# Designing a minibinder against a bacterial DUF1801 protein

The target was a DUF1801 domain-containing protein from bacteria, or possibly one domain of it.

Target sequence: MRSEKSRAPEVDAYIAAFPPEVRARLSVVRDLIRSLVPEATEVISYGIPTFDLHGHLVHFAGYARHIGFYPTSSGIEHFRDRLTGYKSARGSVQFSHDEPLPVDLIREIVLFRKTENQDKSSQKQSHSAPQR

Starting binder sequence: NDRFEMFYRILKDHPFEKEEDINLFLSVIKDYLEDYPDEFSKEELEALLEAAEKRKEKIPPQYKEAIELINEVMNVLRKLIKEKQ

Predicted starting complex, target first:
């Protein structure tokens, strides 16, 4: 059974600094990830909200015209065919404020990343000292 | 400019341990520079470019994605510097 982690005050502060419409979109992304991976730790890394689960899981950021989503290069590569409608790079994808957030796609990417990190952690634990 | 100070310090001195962390940071700085091009002075952009050039020399050559990303960041910085002339 996974334990739920507290909301990070520094992520609260980050989101609060945006205009109301962007705050709402950032909160949708944050709350979705928290519901999917309640055991992940929230932090600020490199100035943006980050979820950690056995390493970096996903990151997200608010910008003037879009939400930046950073699920690592494996998250982008695995979902490449479904990302063709969005501006993307090797480790990032943009979700314009002018369009609805693709909640189902974000869910699938986060779950993929969760499984990836869990598999790596289980493999690491089987090769490490018992105290890990 | 607090954003400049953070980017500059990380480019200059942060001890990145994993390629994934370098890739994240470079993606973030690139997105920020492209979305907020007017928030940095020419002098700040030049300092960021110099720091990025020095950082590139420290990236292990097997970190091919990080090398691509820092080149992209440097190109964005060069473009922005030209636009302020």
């Amino acid at each position: 059974m996974r334990s739920e982690k507290s909301r990070a005050p520094e992520v609260d502060a980050y989101i609060a600094a945006f205009p109301p419409e962007v705050r709402a979109r950032l909160s949708v992304v944050r709350d979705l990830i928290r519901s999917l991976v309640p055991e992940a730790t929230e932090v600020i890394s490199y100035g943006i909200p980050t979820f950690d689960l056995h390493g970096h899981l996903v990151h997200f950021a608010g910008y003037a015209r879009h939400i930046g989503f950073y699920p690592t290069s494996s998250g982008i590569e695995h979902f490449r065919d479904r990302l063709t409608g969005y501006k993307s790079a090797r480790g990032s994808v943009q979700f314009s404020h002018d369009e609805p957030l693709p909640v189902d796609l974000i869910r699938e990417i986060v779950l993929f990343r969760k499984t990836e990190n869990q598999d790596k952690s289980s493999q690491k634990q089987s090769h490490s000292a018992p105290q890990r | 400019n607090d954003r400049f100070e953070m980017f500059y310090r990380i480019l200059k001195d942060h001890p990145f341990e994993k390629e994934e962390d370098i890739n994240l940071f470079l993606s973030v700085i690139k997105d920020y520079l492209e979305d907020y091009p007017d928030e940095f002075s020419k002098e700040e952009l030049e300092a960021l470019l110099e720091a990025a050039e020095k950082r590139k020399e420290k990236i292990p050559p097997q970190y091919k994605e990080a090398i691509e990303l820092i080149n992209e960041v440097m190109n964005v910085l060069r473009k922005l510097i030209k636009e302020k002339q």

Every structure and outcome here came from a model's prediction of the interface, and none was measured in a laboratory.

## 1. D21T/L24F

The first mutant, with D21T/L24F in the binder's second helix, was predicted to diminish binding greatly. D21 had hydrogen-bonded to the target's H56, whereas threonine found no lasting partner. F24 kept leucine's contacts with target Y46, H59 and Y70 and reached I48 too, but the binder's F16 came off Y46. The ring may have crowded the site, though the missing hydrogen bond could also have mattered.

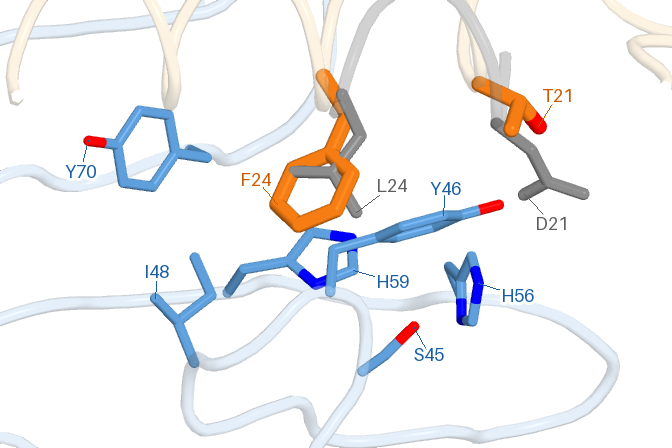
L24F and D21T near target Y46, H56, H59 and Y70, with old side chains in gray, new ones in orange and target residues in blue. The close-ups each come from a single predicted structure, whose polar contacts are dashed; only those that persist from model to model count as bonds in the text.

## 2. E20K/D31E/Y36F/E65I

For E20K/D31E/Y36F/E65I, the predicted effect was strongly negative. The binder's position 20 let go of target T72. The longer E31 still hydrogen-bonded to target Y70 but no longer lay against its ring. F36, lacking a hydroxyl, lost the hydrogen bond to the target's A64 backbone, while I65 stayed against target R90. Several small losses may have added up.

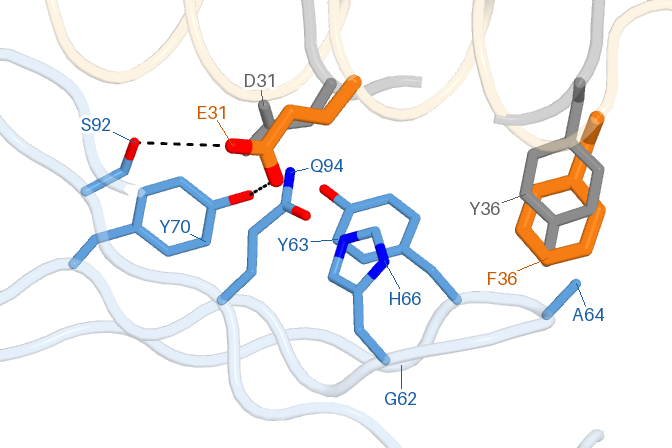
D31E and Y36F beside target Y63, A64 and Y70.

## 3. S27K/D31P/D35S/E65R

S27K/D31P/D35S/E65R was computed to be highly unfavorable. The model could not place this binder reliably, so we had no new contacts to read. The original residues had touched target Y70, Y63, A64 and R90. Proline could have disrupted the second helix, and R65 could have repelled the target's R90.

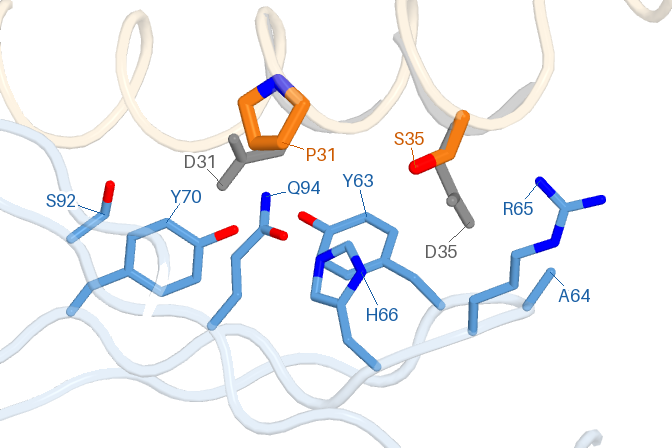
D35S and D31P, laid onto the earlier design's pose, near target Y63, A64 and Y70.

## 4. D35L/E65S

D35L/E65S brought a predicted loss. Leucine lay against target Y63 and H66, but its side chain could not replace aspartate's hydrogen bond to the A64 backbone, and the binder's D31 slipped off Y63. S65 still touched target R90, now without a complementary charge. Removing either acid might have been responsible.

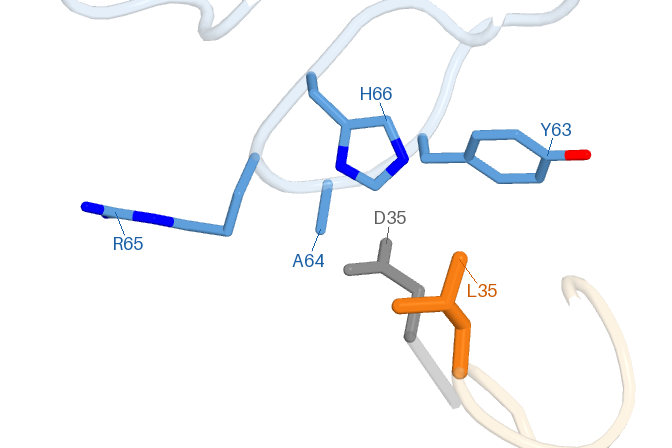
D35L beside target Y63, A64 and H66.

## 5. F16N/E20P/D31E/Y36F

With F16N/E20P/D31E/Y36F, we saw a large predicted loss. The binder's positions 16, 20 and 36 all disengaged, leaving target Y46, T72 and the Y63–A64 stretch, respectively. E31 again kept its hydrogen bond to target Y70 without resting on the ring. The binder's D35 settled against A64, apparently too little compensation.

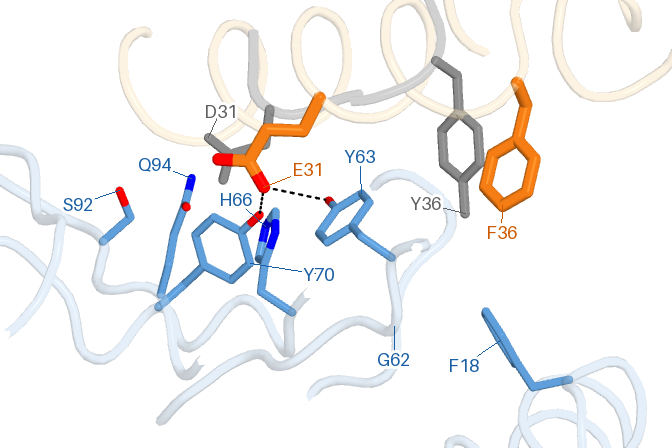
D31E and Y36F near target G62, Y63 and Y70.

## 6. R3E/D35L/E65D/E68Q

R3E/D35L/E65D/E68Q was predicted to diminish binding sharply, and no trustworthy arrangement of the complex emerged. Beforehand, the binder's R3 had only grazed target G47, and E68 had no consistent partner. D35 had bonded to the target's A64 backbone and E65 had touched R90, making those substitutions plausible but unproven causes.

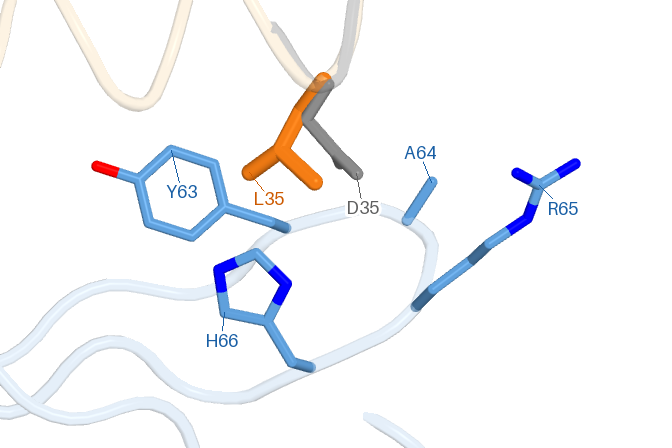
D35L, superimposed on the earlier design's pose, near target Y63, A64 and H66.

## 7. F16Q/L24F

The predicted effect of F16Q/L24F was strongly negative. F24 again added target I48 to its neighbors, while Q16 gave up phenylalanine's contact with target Y46. Notice that both mutants carrying F24 lost the contact between position 16 and Y46, so we could not separate the cost of that loss from the cost of extra bulk.

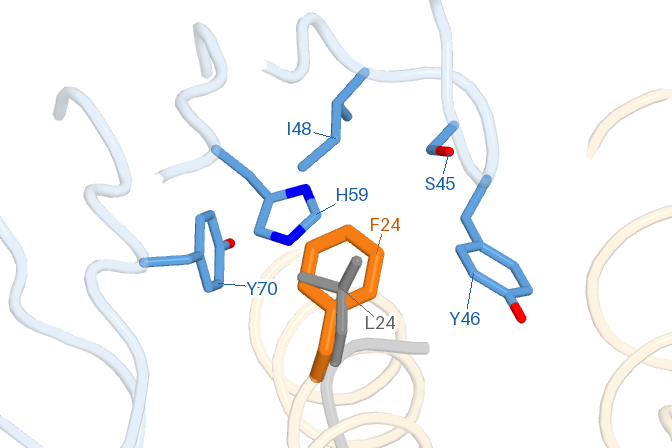
L24F among target Y46, I48, H59 and Y70.

## 8. Y32W/D35N

Y32W/D35N left predicted binding essentially unchanged. Both new side chains stayed against target Y63, although N35 lacked the hydrogen bond to the A64 backbone. That bond therefore seemed dispensable, at least with a similarly shaped polar residue at 35 and tryptophan at 32. The starting design remained the best design so far.

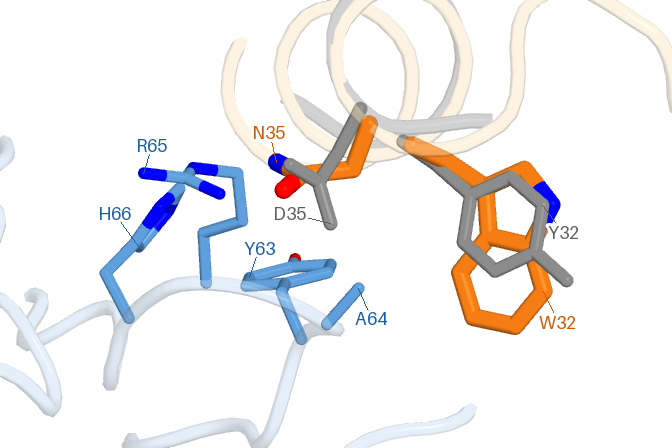
D35N and Y32W beside target Y63 and A64.

## 9. D21V/L24R

D21V/L24R was computed to be very unfavorable, and the binder's position on the target became uncertain. Valine could not supply D21's hydrogen bond to target H56. Arginine put a long, charged side chain where leucine had nestled among target Y46, H59 and Y70, which was probably a poor fit.

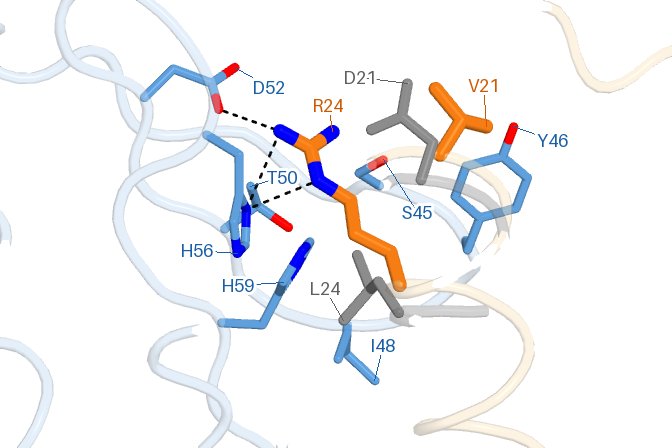
L24R and D21V with target Y46, H56 and H59.

## 10. F4P/I22L/L24V/S27A

F4P/I22L/L24V/S27A was predicted to boost binding. The binder's positions 4 and 22 had no stable target contact before or after. The smaller V24 kept target Y46, H59 and Y70 and added T72, while A27 rested on Y70 as serine had. The binder's D31 also gained a hydrogen bond to target Q94.

Compact, nonpolar side chains may have let the helix sit more snugly, though no substitution was tested alone. This became the best design so far, and all four were carried forward.

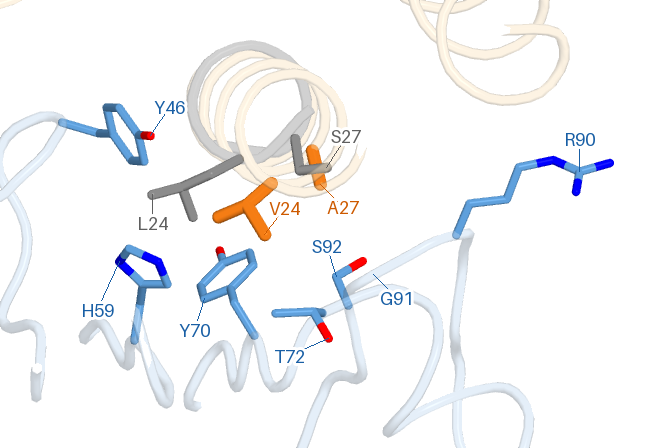
L24V and S27A against target Y46, H59, Y70 and T72.

## 11. V24I/F25L/D35L/E65A

On that new background, V24I/F25L/D35L/E65A gave a predicted loss. I24 traded target T72 for G91, and L25 stayed on target Y46. L35 touched target H66 but forfeited the A64 backbone bond and a salt bridge to target R65. A65 lost a hydrogen bond to target S73 and a salt bridge to R90, and the binder's D31 released Q94. The vanished polar contacts offered a likely explanation.

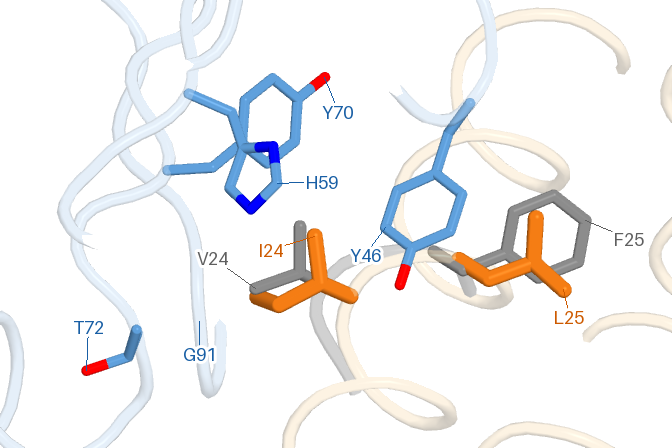
V24I and F25L near target Y46, T72 and G91.

## 12. N23S/Y36R

The predicted effect of N23S/Y36R was positive. S23 gave up asparagine's hydrogen bond to target S73. R36 dropped tyrosine's contacts with target Y63 and A64 and instead hydrogen-bonded to the G62 backbone. Elsewhere, the binder's E20 formed a salt bridge with target K120, while D31 lost its bond to Q94.

Arginine's long reach and hydrogen-bond donors suit an exposed backbone carbonyl, but the credit belonged to the pair. Both substitutions were kept in the new best design so far.

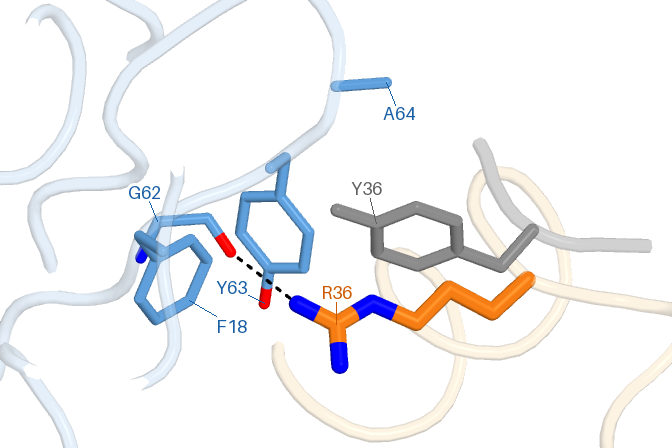
Y36R near target G62, Y63 and A64.

## 13. R3A/A27Y/D31S/E65V

R3A/A27Y/D31S/E65V produced a large predicted loss. The bulky Y27 spread over target A89, G91 and S92 and bonded to the backbone of R90 and G91. But A3, S31 and V65 lost hydrogen bonds to the target's G47 backbone, Y70 and S73, respectively. The binder's I10 left Y46, V24 left T72, and E20 moved from K120 to T72 and S73. The new contacts seemed to come at the price of shifting the binder.

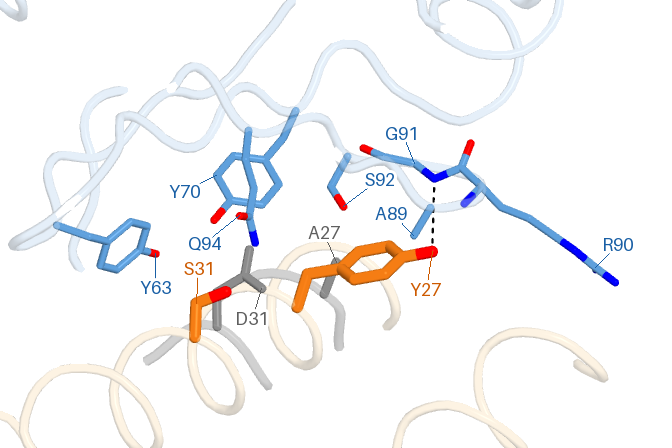
A27Y and D31S near target Y63, Y70, R90 and G91.

## 14. A27L/D31P/E65K/E68D

A27L/D31P/E65K/E68D was predicted to diminish binding severely. L27 touched target G91 instead of Y70, and P31 lost Y70 altogether. K65 dropped the bond to target S73 and set a positive charge beside R90, while the shorter D68 lost its salt bridge to that arginine. The binder's M6 left Y46 and E20 again left K120, suggesting another shift across the interface.

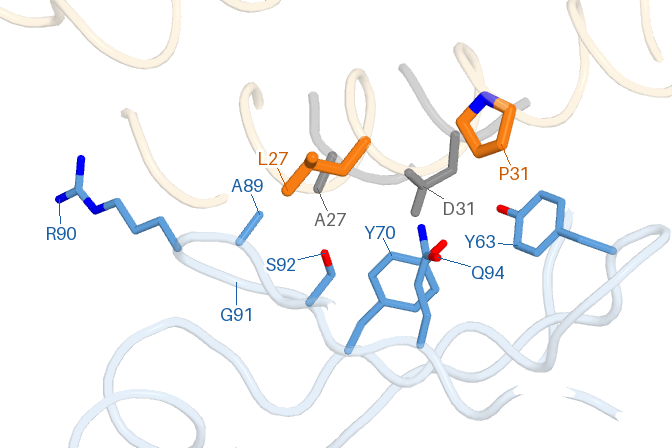
A27L and D31P near target Y63, Y70 and G91.

## 15. D2R/L22I/V24L/P61I

D2R/L22I/V24L/P61I was computed to be strongly unfavorable. Of these binder positions, only 24 consistently touched the target, and restoring leucine there cost the contact with T72. The binder's E20 and Y32 also lost target K120 and I48, respectively. This fitted a preference for valine at 24, but the contacts hardly explained so large a drop, and the other substitutions may have affected the fold.

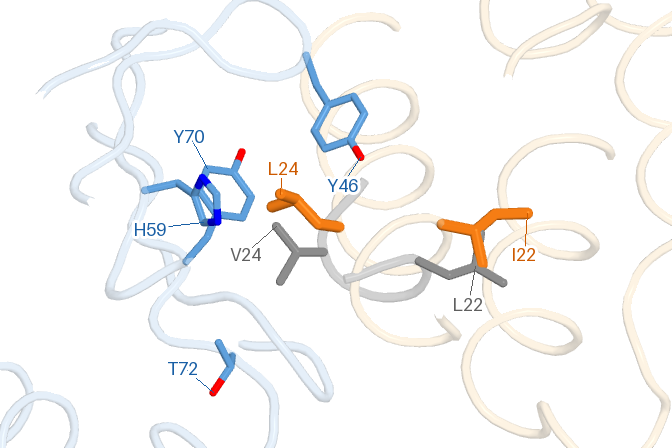
V24L and L22I with target Y46, H59, Y70 and T72.

## 16. R3Y/Y32L/D35I/L69S

For R3Y/Y32L/D35I/L69S, the predicted effect was negative. Y3 merely brushed the target where arginine had bonded to the G47 backbone. L32 kept target Y63 but lost I48, and I35 exchanged the A64 backbone bond for contact with H66. The binder's D31 also left Y63. Target R90 gained a hydrogen bond from S69 and a salt bridge from the binder's E72, evidently not enough to compensate.

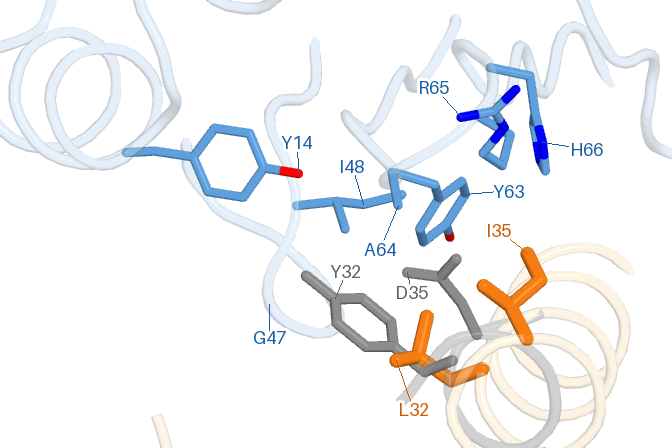
D35I and Y32L near target I48, Y63, A64 and H66.

## 17. F16L/E20Y/V24Y/V28Y

F16L/E20Y/V24Y/V28Y led to a steep predicted loss. L16 left target Y46, and Y20 touched T72 in place of the salt bridge to K120. Y24 hydrogen-bonded to target H56 but lost Y46 and T72. Y28 bonded to the Y46 backbone, while the binder's Y32 lost I48. Despite the new hydrogen bonds, tyrosines probably overfilled a surface already lined with the target's own rings.

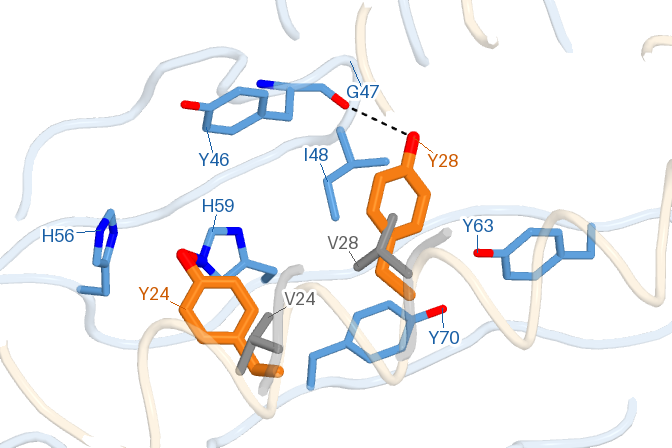
V24Y and V28Y among target Y46, I48, H56 and Y70.

## 18. Y32F/Y63W

Y32F/Y63W was computed to be about neutral. F32 held on to target I48 and Y63, suggesting that the tyrosine's hydroxyl contributed little. The binder's own position 63 had no regular target contact as either tyrosine or tryptophan. Neither substitution was carried forward.

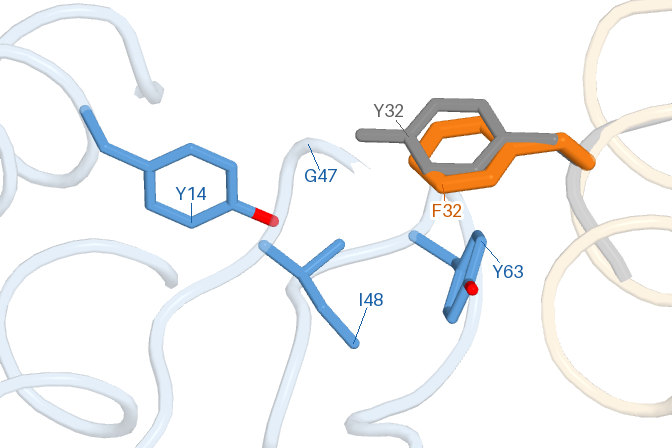
Y32F beside target I48 and Y63.

## 19. M6I/E20Q/V28F/E65D

M6I/E20Q/V28F/E65D was predicted to diminish binding. I6 lost methionine's contacts with target Y46 and G47, and the uncharged Q20 touched T72 instead of pairing with K120. F28 reached target Y46 and Y63, but the binder's V24 lost Y46 and Y32 lost I48, as though the ring had displaced its neighbors. D65 kept target S73 and formed a salt bridge with R90, so the trouble may have lain elsewhere.

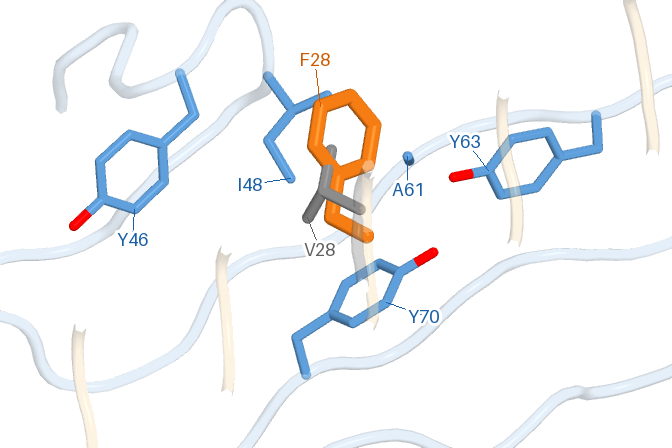
V28F among target Y46, I48, Y63 and Y70.

## What this target wants from a binder

The best design overall was mutant 12, carrying F4P/I22L/N23S/L24V/S27A/Y36R. It showed a large predicted gain over the start, and its interface was modelled with confidence.

Final binder sequence: NDRPEMFYRILKDHPFEKEEDLSVFLAVIKDYLEDRPDEFSKEELEALLEAAEKRKEKIPPQYKEAIELINEVMNVLRKLIKEKQ

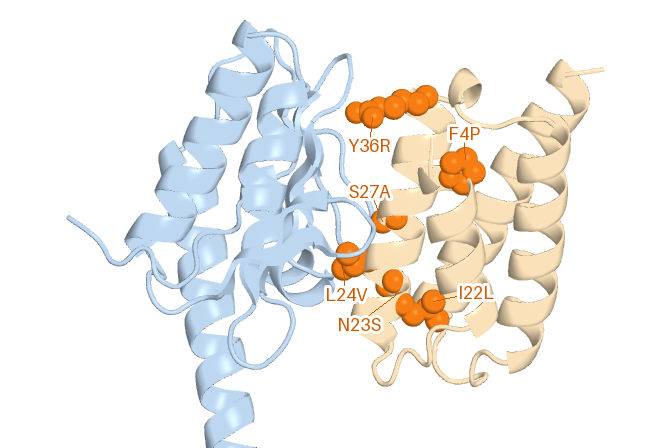
The final complex, with the target in pale blue, the binder in pale orange and side chains that differ from the start as orange spheres.

Because substitutions always came in groups, preferences at single positions remained inferences. At the center, the predictions favored small nonpolar residues on the binder's second helix: V24, A27 and V28, facing the target surface formed by Y46, I48, H59, Y70 and T72. Around them, the binder's M6, I10, F16 and F25 enclosed target Y46 with hydrophobic side chains. Position 32 suited an aromatic ring against target Y63, with tyrosine, phenylalanine and tryptophan all tolerated.

Around that core, the predictions favored polar partners. The binder's D31 hydrogen-bonded to target Y70, and every mutant that replaced it suffered a large predicted loss. R3, D35 and R36 bonded to the target backbone at G47, A64 and G62, respectively, although asparagine was tolerated at 35. Binder glutamates complemented the target's positive charges, with E20 at K120 and E65 and E68 at R90. The binder's K18 remained close to the like-charged target K124, a possible repulsion that was never tested.

The predictions argued against larger side chains at binder positions 24, 27 and 28, proline at 31, hydrophobic residues at 35, and removing F16 or the acids at 20, 21 and 65. Bulky substitutions often touched more of the target, yet the computed outcomes favored a compact center that left the surrounding contacts in place.